# Side-chain changes in a minibinder against a Sorangium cupin

The target was a cupin type-2 domain-containing protein from Sorangium cellulosum. Its binding site was a largely hydrophobic face of β-strands, bordered by loops and a few charged side chains.

Target sequence: MTAVALGGCADAPGSAGTHAGEEGHEGGGQARVTTLLTEPLGAAPGLEARVLTVELPPGSSSPAHRHPGQIFAYVLEGTVLTGLDGQPPVRYTQGQTWSEAPGQLHSVSRNESATAPAKLLVFFVTEPGKPVVEPAP

Starting binder, a 66-residue helical miniprotein: QNYTPKEYLQSPEGKKYYLELFKVVKKATEDVFEENPGAKSKKEKKEVLKKVEKKVVKEVRKFDAQ

Co-folded model of the target and the binder:
């Protein structure tokens, strides 16, 4: 994730660092994903585990997507509205968890708070080289 | 010998393995929150979250090394 502009500039427009309204980089694709670990699983032939954090800015939504492997999510902070397949969306708060089977549709991903971010710990088991998300239908 | 990663991921053996690993991740996360119940400020909460991240990475590596 390289979208974060460093330098924290309070300077006038036109500097090498983009700054007018760009702090936080909350535009399209608003979730901020940080990879903490990528490691082959010794007992699981040809699979790898990735440990990620995902931060959803206030009011953000993500497009419908799928994951090519197994997802486990734990809410570290805030509240997220999560809808899977055609099921009614569920609100998850700090300490709650859910899982997504390989290829399951993640149809709703939303932080409804106007003021607070939400943060997830995500554990992802997948085939090597697979992206974290794939576009839906 | 010709066992693919996709076949293992969706197999009963694979499901058992990564469900056990998820229990490790969940317990590690819960343990850190239980050990740090007094975090109130943004700074204190951020520090606890860093402990969660470190603990989870450590426990995943430990489980995998067995």
């Amino acid at each position: 994730m390289t979208a974060v502009a460093l330098g924290g500039c309070a300077d006038a427009p036109g500097s090498a660092g983009t700054h007018a309204g760009e702090e936080g980089h909350e535009g399209g694709g608003q979730a901020r994903v940080t990879t903490l670990l990528t490691e082959p699983l010794g007992a699981a032939p040809g699979l790898e585990a990735r440990v990620l954090t995902v931060e959803l800015p206030p009011g953000s939504s993500s497009p419908a997507h799928r994951h090519p492997g197994q997802i486990f999510a734990y809410v570290l902070e805030g509240t997220v509205l999560t809808g899977l397949d055609g099921q009614p969306p569920v609100r998850y708060t700090q300490g709650q968890t859910w899982s997504e089977a390989p290829g399951q549709l993640h149809s709703v991903s939303r932080n409804e708070s106007a003021t607070a971010p939400a943060k997830l710990l995500v554990f992802f088991v997948t085939e090597p080289g697979k992206p974290v998300v794939e576009p839906a239908p | 010998q010709n066992y693919t990663p996709k076949e293992y991921l969706q197999s009963p053996e694979g499901k058992k393995y990564y469900l056990e690993l998820f229990k490790v991740v969940k317990k590690a996360t819960e343990d850190v929150f239980e050990e740090n119940p007094g975090a109130k400020s943004k700074k204190e909460k951020k520090e606890v979250l860093k402990k969660v991240e470190k603990k989870v990475v450590k426990e995943v590596r430990k489980f995998d090394a067995q």

Binder helix 1 lay against target loops, helix 2 crossed target Phe72, Tyr74 and Phe123, and helix 3 ran past target Leu36 and Leu37. All structures and outcomes here were computed, not measured.

## 1. Phe22→Met

Binder Phe22, in helix 2, rested against target Phe72 and Thr97. Computed for this change: weaker binding than the starting design, which remained the parent sequence.

Methionine kept Phe72 but lost Thr97, while contacts elsewhere were both gained and lost. An aromatic ring probably filled this patch better than a flexible chain.

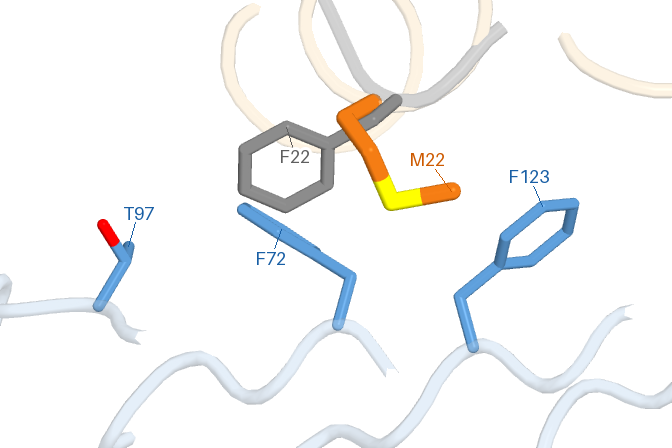
Binder Phe22→Met, with the old side chain gray, the new one orange, and target Phe72, Thr97 and Phe123 blue. Each close-up shows one of several predicted models, with close polar atoms joined by dashes; some don't hold up in repeat predictions, and the text doesn't count them.

## 2. Glu53→Asp

Binder Glu53, in helix 3, touched target Leu36 and Thr53 and formed a salt bridge with target Lys119. Against the parent sequence, this candidate was predicted to be worse.

The shorter aspartate reached only Leu36. Holding an unpaired charge beside that leucine may have been costly, as may aspartate's poor fit to helices.

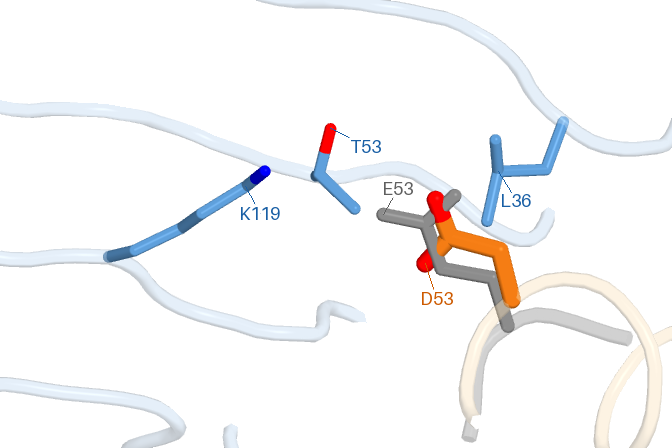
Binder Glu53→Asp with target Leu36, Thr53 and Lys119.

## 3. Leu21→Met

Binder Leu21, in helix 2, leaned on target Phe123. Introducing methionine gave a large improvement in predicted binding, and this candidate became the parent sequence.

Met21 kept Phe123 and also reached target Leu41. Its longer, unbranched chain apparently bridged the hydrophobic space between strand and loop.

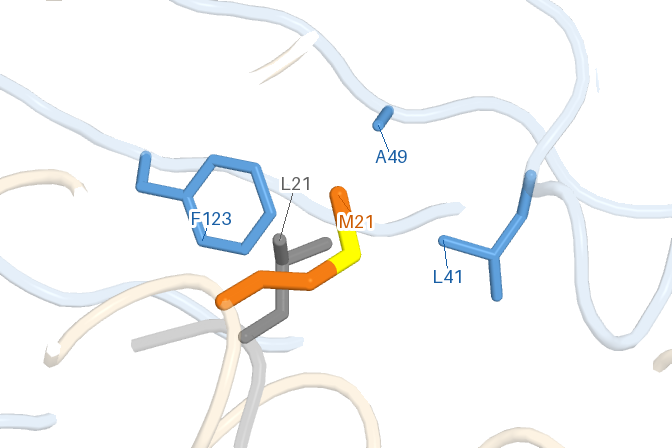
Binder Leu21→Met with target Leu41, Ala49 and Phe123.

## 4. Phe33→Ile

Binder Phe33, late in helix 2, covered target Leu76. Computed for isoleucine: weaker binding, so the change was dropped.

Ile33 lost Leu76 and only grazed target Tyr74. The β-branched side chain was probably too short to cover this end of the site.

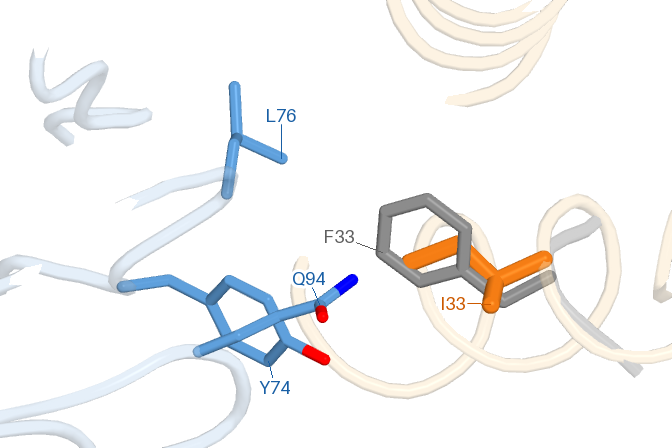
Binder Phe33→Ile with target Tyr74, Leu76 and Gln94.

## 5. Glu30→Met

Binder Glu30, in helix 2, lay against target Tyr74. Relative to the parent sequence, the prediction was far worse, and glutamate stayed.

Methionine still touched Tyr74. Elsewhere, binder Tyr17 lost target Leu41, and binder Asp64 was no longer close to target Glu39. The position may prefer a polar group, but the contacts did not explain so large a decline.

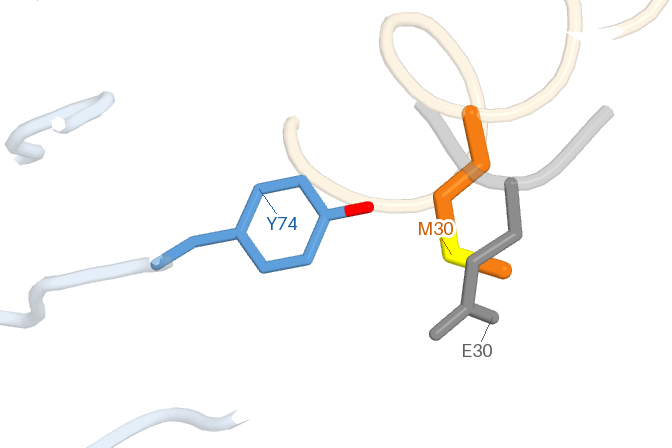
Binder Glu30→Met with target Tyr74.

## 6. Asp64→Asn

Binder Asp64, in helix 3, hydrogen-bonded to the backbone of target Gly42 and sat near the like charge of target Glu39. Introducing asparagine improved predicted binding, and the change joined Met21 in the parent sequence.

Asn64 hydrogen-bonded to target Glu39 and the backbone of Pro40 and Gly42, and touched Leu41 between them. Binder Arg61 lost its contact with Glu39. The neutral amide probably relieved repulsion while supplying hydrogen-bond donors to the loop.

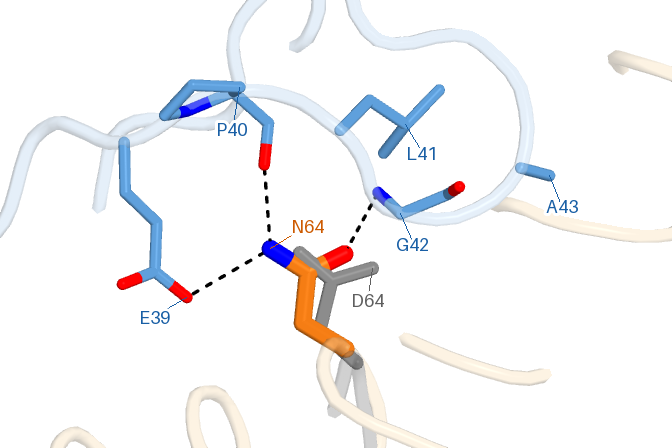
Binder Asp64→Asn with target Glu39, Pro40, Leu41, Gly42 and Ala43.

## 7. Leu49→Lys

Binder Leu49, in helix 3, contacted target Leu76. Computed for lysine: essentially unaltered binding, so the parent sequence stood.

Lys49 left Leu76 for target Glu77 and Lys119, forming a salt bridge with the glutamate. The new ion pair may simply have offset the lost hydrophobic contact.

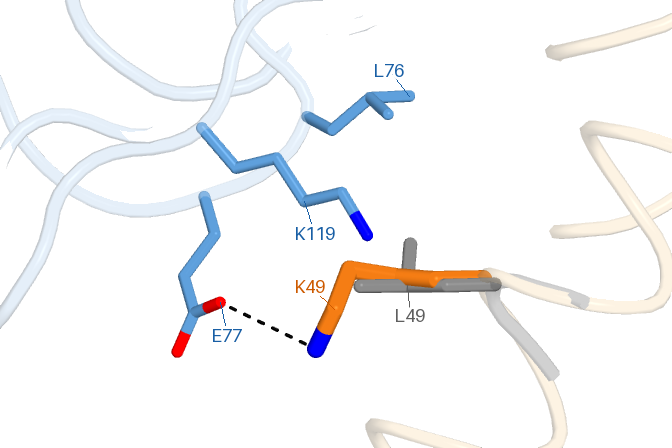
Binder Leu49→Lys with target Leu76, Glu77 and Lys119.

## 8. Arg61→Lys

Binder Arg61, in helix 3, rested on target Leu37. Against the parent sequence, lysine was modelled as roughly equivalent and was not kept.

Lys61 also met Leu37, suggesting that the hydrocarbon stem of either residue could serve.

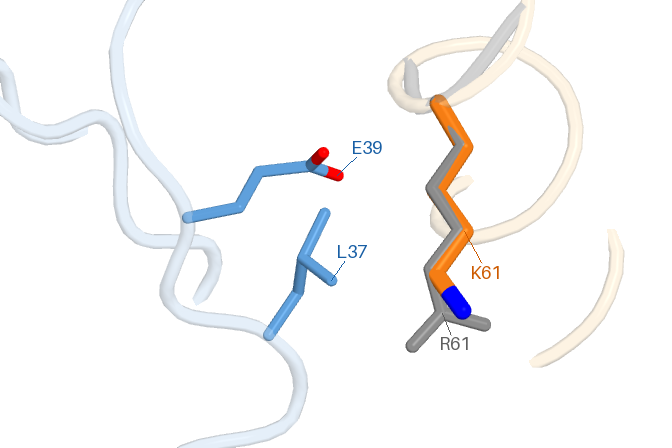
Binder Arg61→Lys with target Leu37 and Glu39.

## 9. Lys6→Asn

Binder Lys6, in helix 1, only brushed target Glu127. Introducing asparagine brought no clear shift in predicted binding, and lysine stayed.

Asn6 made an equally marginal contact, so the positive charge had probably contributed little.

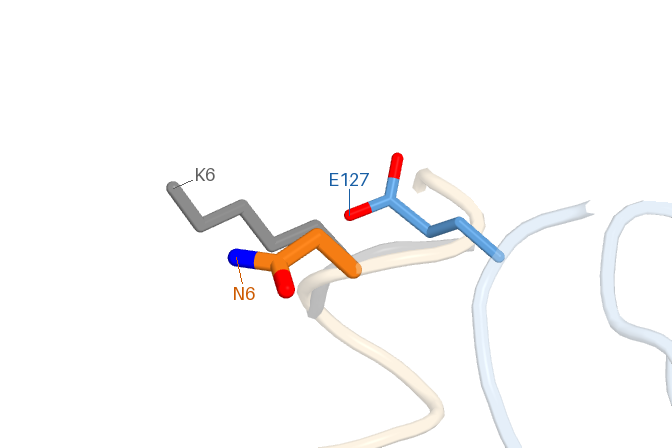
Binder Lys6→Asn with target Glu127.

## 10. Glu53→Gly

Binder Glu53 still touched target Leu36 and Thr53 and paired with target Lys119. Computed for glycine: about the same binding, leaving the parent sequence in place.

Gly53 scarcely reached Leu36, and binder Val60 lost target Val51. The salt bridge thus appeared dispensable, and the earlier decline more likely reflected a cost of aspartate itself.

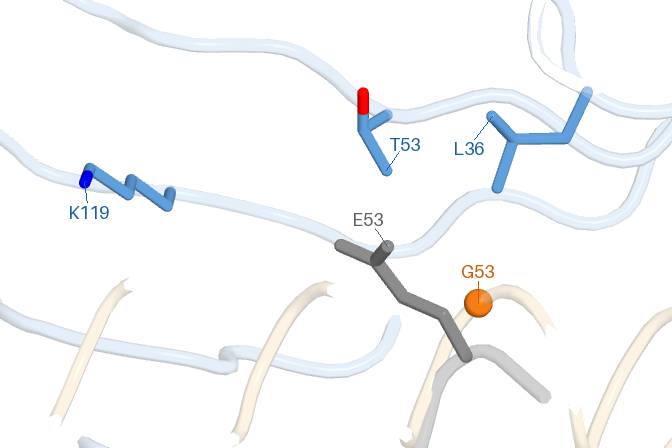
Binder Glu53→Gly with target Leu36, Thr53 and Lys119.

## 11. Lys26→Tyr

Binder Lys26, in helix 2, lay across target Tyr74 and Thr97. Compared with the parent sequence, this candidate was predicted to be about level and was set aside.

Tyrosine kept both contacts, while target Tyr74 gained a hydrogen bond from binder Glu30 and a contact from binder Phe33. Why these additions brought no benefit was unclear.

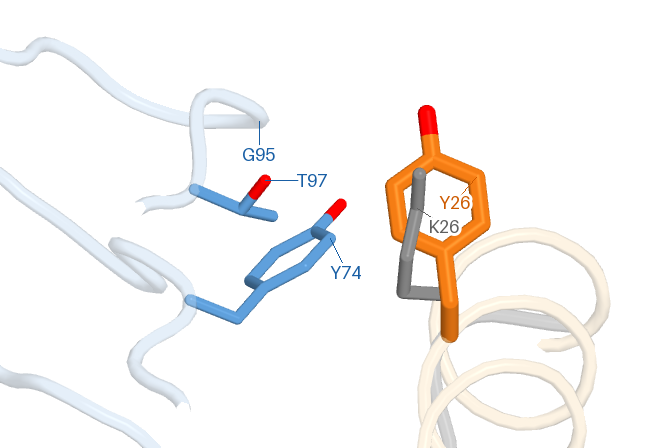
Binder Lys26→Tyr with target Tyr74, Gly95 and Thr97.

## 12. Tyr18→Gly

Binder Tyr18, in helix 2, spread over target Gln70, Phe72 and Val125. Introducing glycine left predicted binding about where it was, and the change was not adopted.

Gly18 merely skimmed target Gln70, Phe72 and Phe123. However, the backbone of binder Leu9 and Gly14 now hydrogen-bonded to Gln70, possibly compensating for the missing ring.

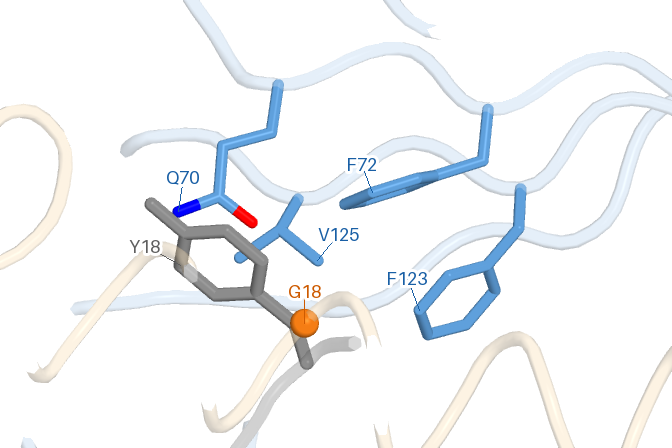
Binder Tyr18→Gly with target Gln70, Phe72, Phe123 and Val125.

## 13. Tyr18→Ala

This change trimmed the same binder tyrosine, lying over target Gln70, Phe72 and Val125, to a methyl group. Computed for alanine: essentially unchanged binding, so tyrosine remained.

Ala18 retained only Phe72, with no new contacts elsewhere. Taken with glycine, this suggested that the ring mattered less than its footprint implied.

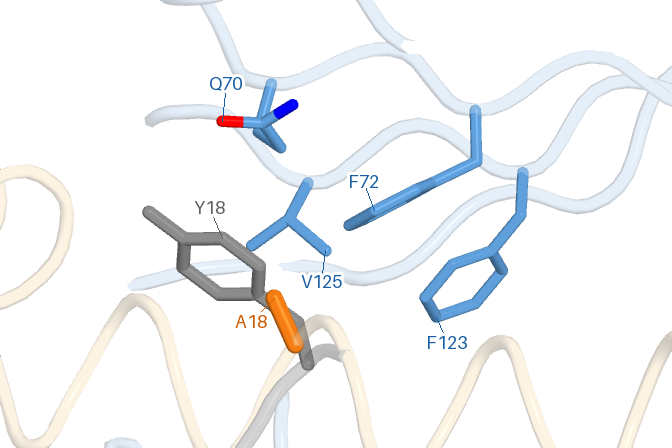
Binder Tyr18→Ala with target Gln70, Phe72, Phe123 and Val125.

## 14. Lys26→Ala

Binder Lys26 spanned target Tyr74 and Thr97. Against the parent sequence, alanine was predicted to be comparable and was not carried forward.

Ala26 kept only Tyr74, which binder Phe22 now also touched. Neither size nor charge seemed important at this position.

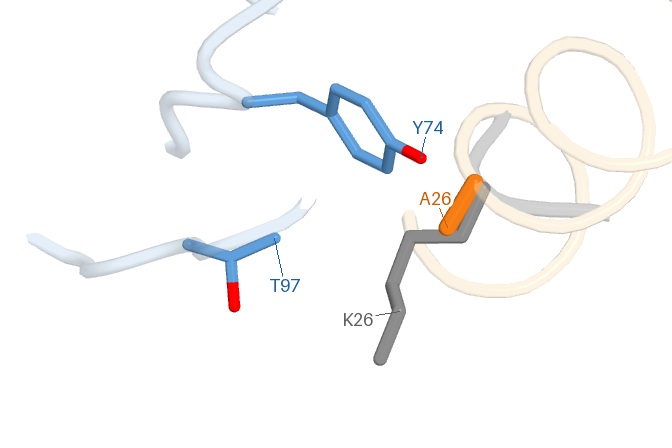
Binder Lys26→Ala with target Tyr74 and Thr97.

## 15. Glu30→Asn

Binder Glu30 sat against target Tyr74. Introducing asparagine produced no appreciable shift in modelled binding, and the parent sequence was retained.

Asn30 hydrogen-bonded to Tyr74. Given the result with methionine, polarity appeared to matter here more than negative charge.

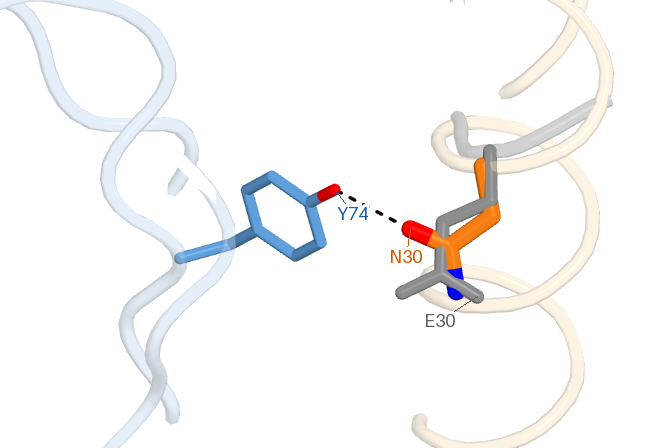
Binder Glu30→Asn with target Tyr74.

## 16. Leu49→Ile

Binder Leu49 met target Leu76 from helix 3. Computed for isoleucine: much the same binding, so leucine stayed.

Ile49 kept Leu76 and added target Glu77 and Lys119. As with lysine, contacts along this charged border seemed to offer little net gain.

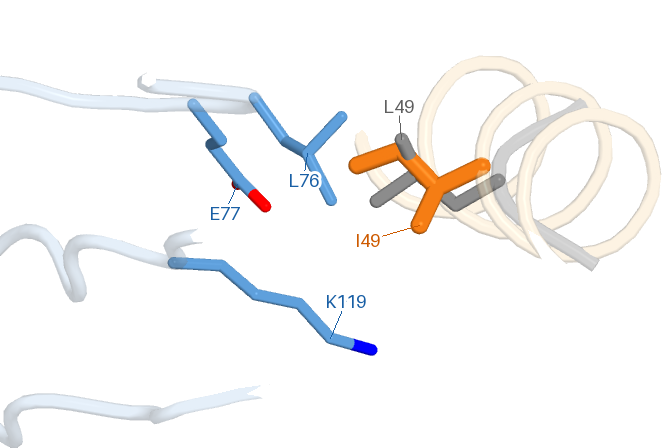
Binder Leu49→Ile with target Leu76, Glu77 and Lys119.

## 17. Leu19→Trp

Binder Leu19, in helix 2, touched target Phe72. This candidate was predicted to be roughly equivalent to the parent sequence and did not replace it.

Tryptophan likewise contacted only Phe72, so its extra surface probably went unused.

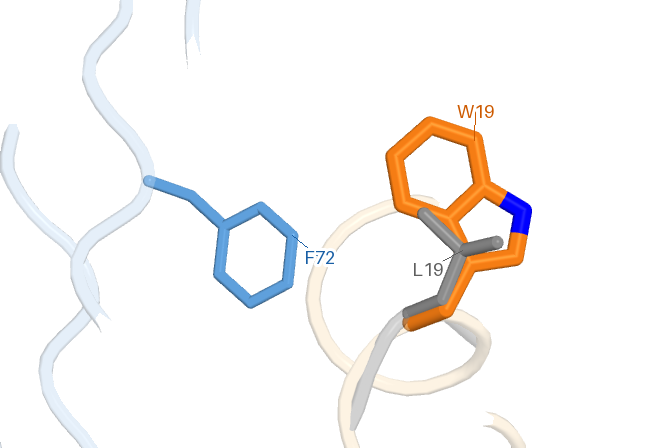
Binder Leu19→Trp with target Phe72.

## The resulting design and the target's preferences

The best design carried Leu21→Met and Asp64→Asn. It was predicted to bind far better than the start, and its interface was modelled with confidence.

Final sequence: QNYTPKEYLQSPEGKKYYLEMFKVVKKATEDVFEENPGAKSKKEKKEVLKKVEKKVVKEVRKFNAQ

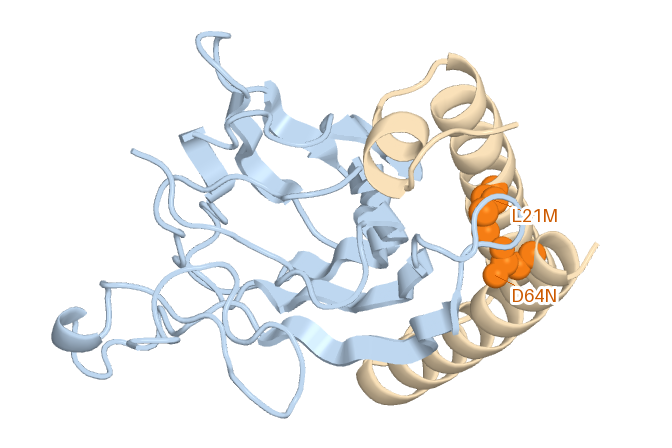
The final complex, with the target pale blue, the binder pale orange, and binder Met21 and Asn64 as orange spheres.

The predictions favored hydrophobic side chains with enough reach along binder helix 2: methionine at 21 to span target Leu41 and Phe123, phenylalanine at 22 against target Phe72 and Thr97, and phenylalanine at 33 over target Leu76. Binder Pro5, Tyr8, Leu9, Tyr17, Val25, Val56, Val57 and Val60 extended this nonpolar surface, although their importance was untested. Polar groups were favored at binder position 30, where glutamate or asparagine met target Tyr74, and at 64, where a neutral amide engaged target Glu39 and the adjoining loop backbone.

Binder positions 6, 18, 19, 26, 49 and 61 tolerated the changes tried, as did 53 with glycine, and neither adding nor removing a salt bridge reliably moved predicted binding. The predictions argued most strongly against methionine at 30 and leucine at 21, and also against methionine at 22, isoleucine at 33, and aspartate at 53 or 64.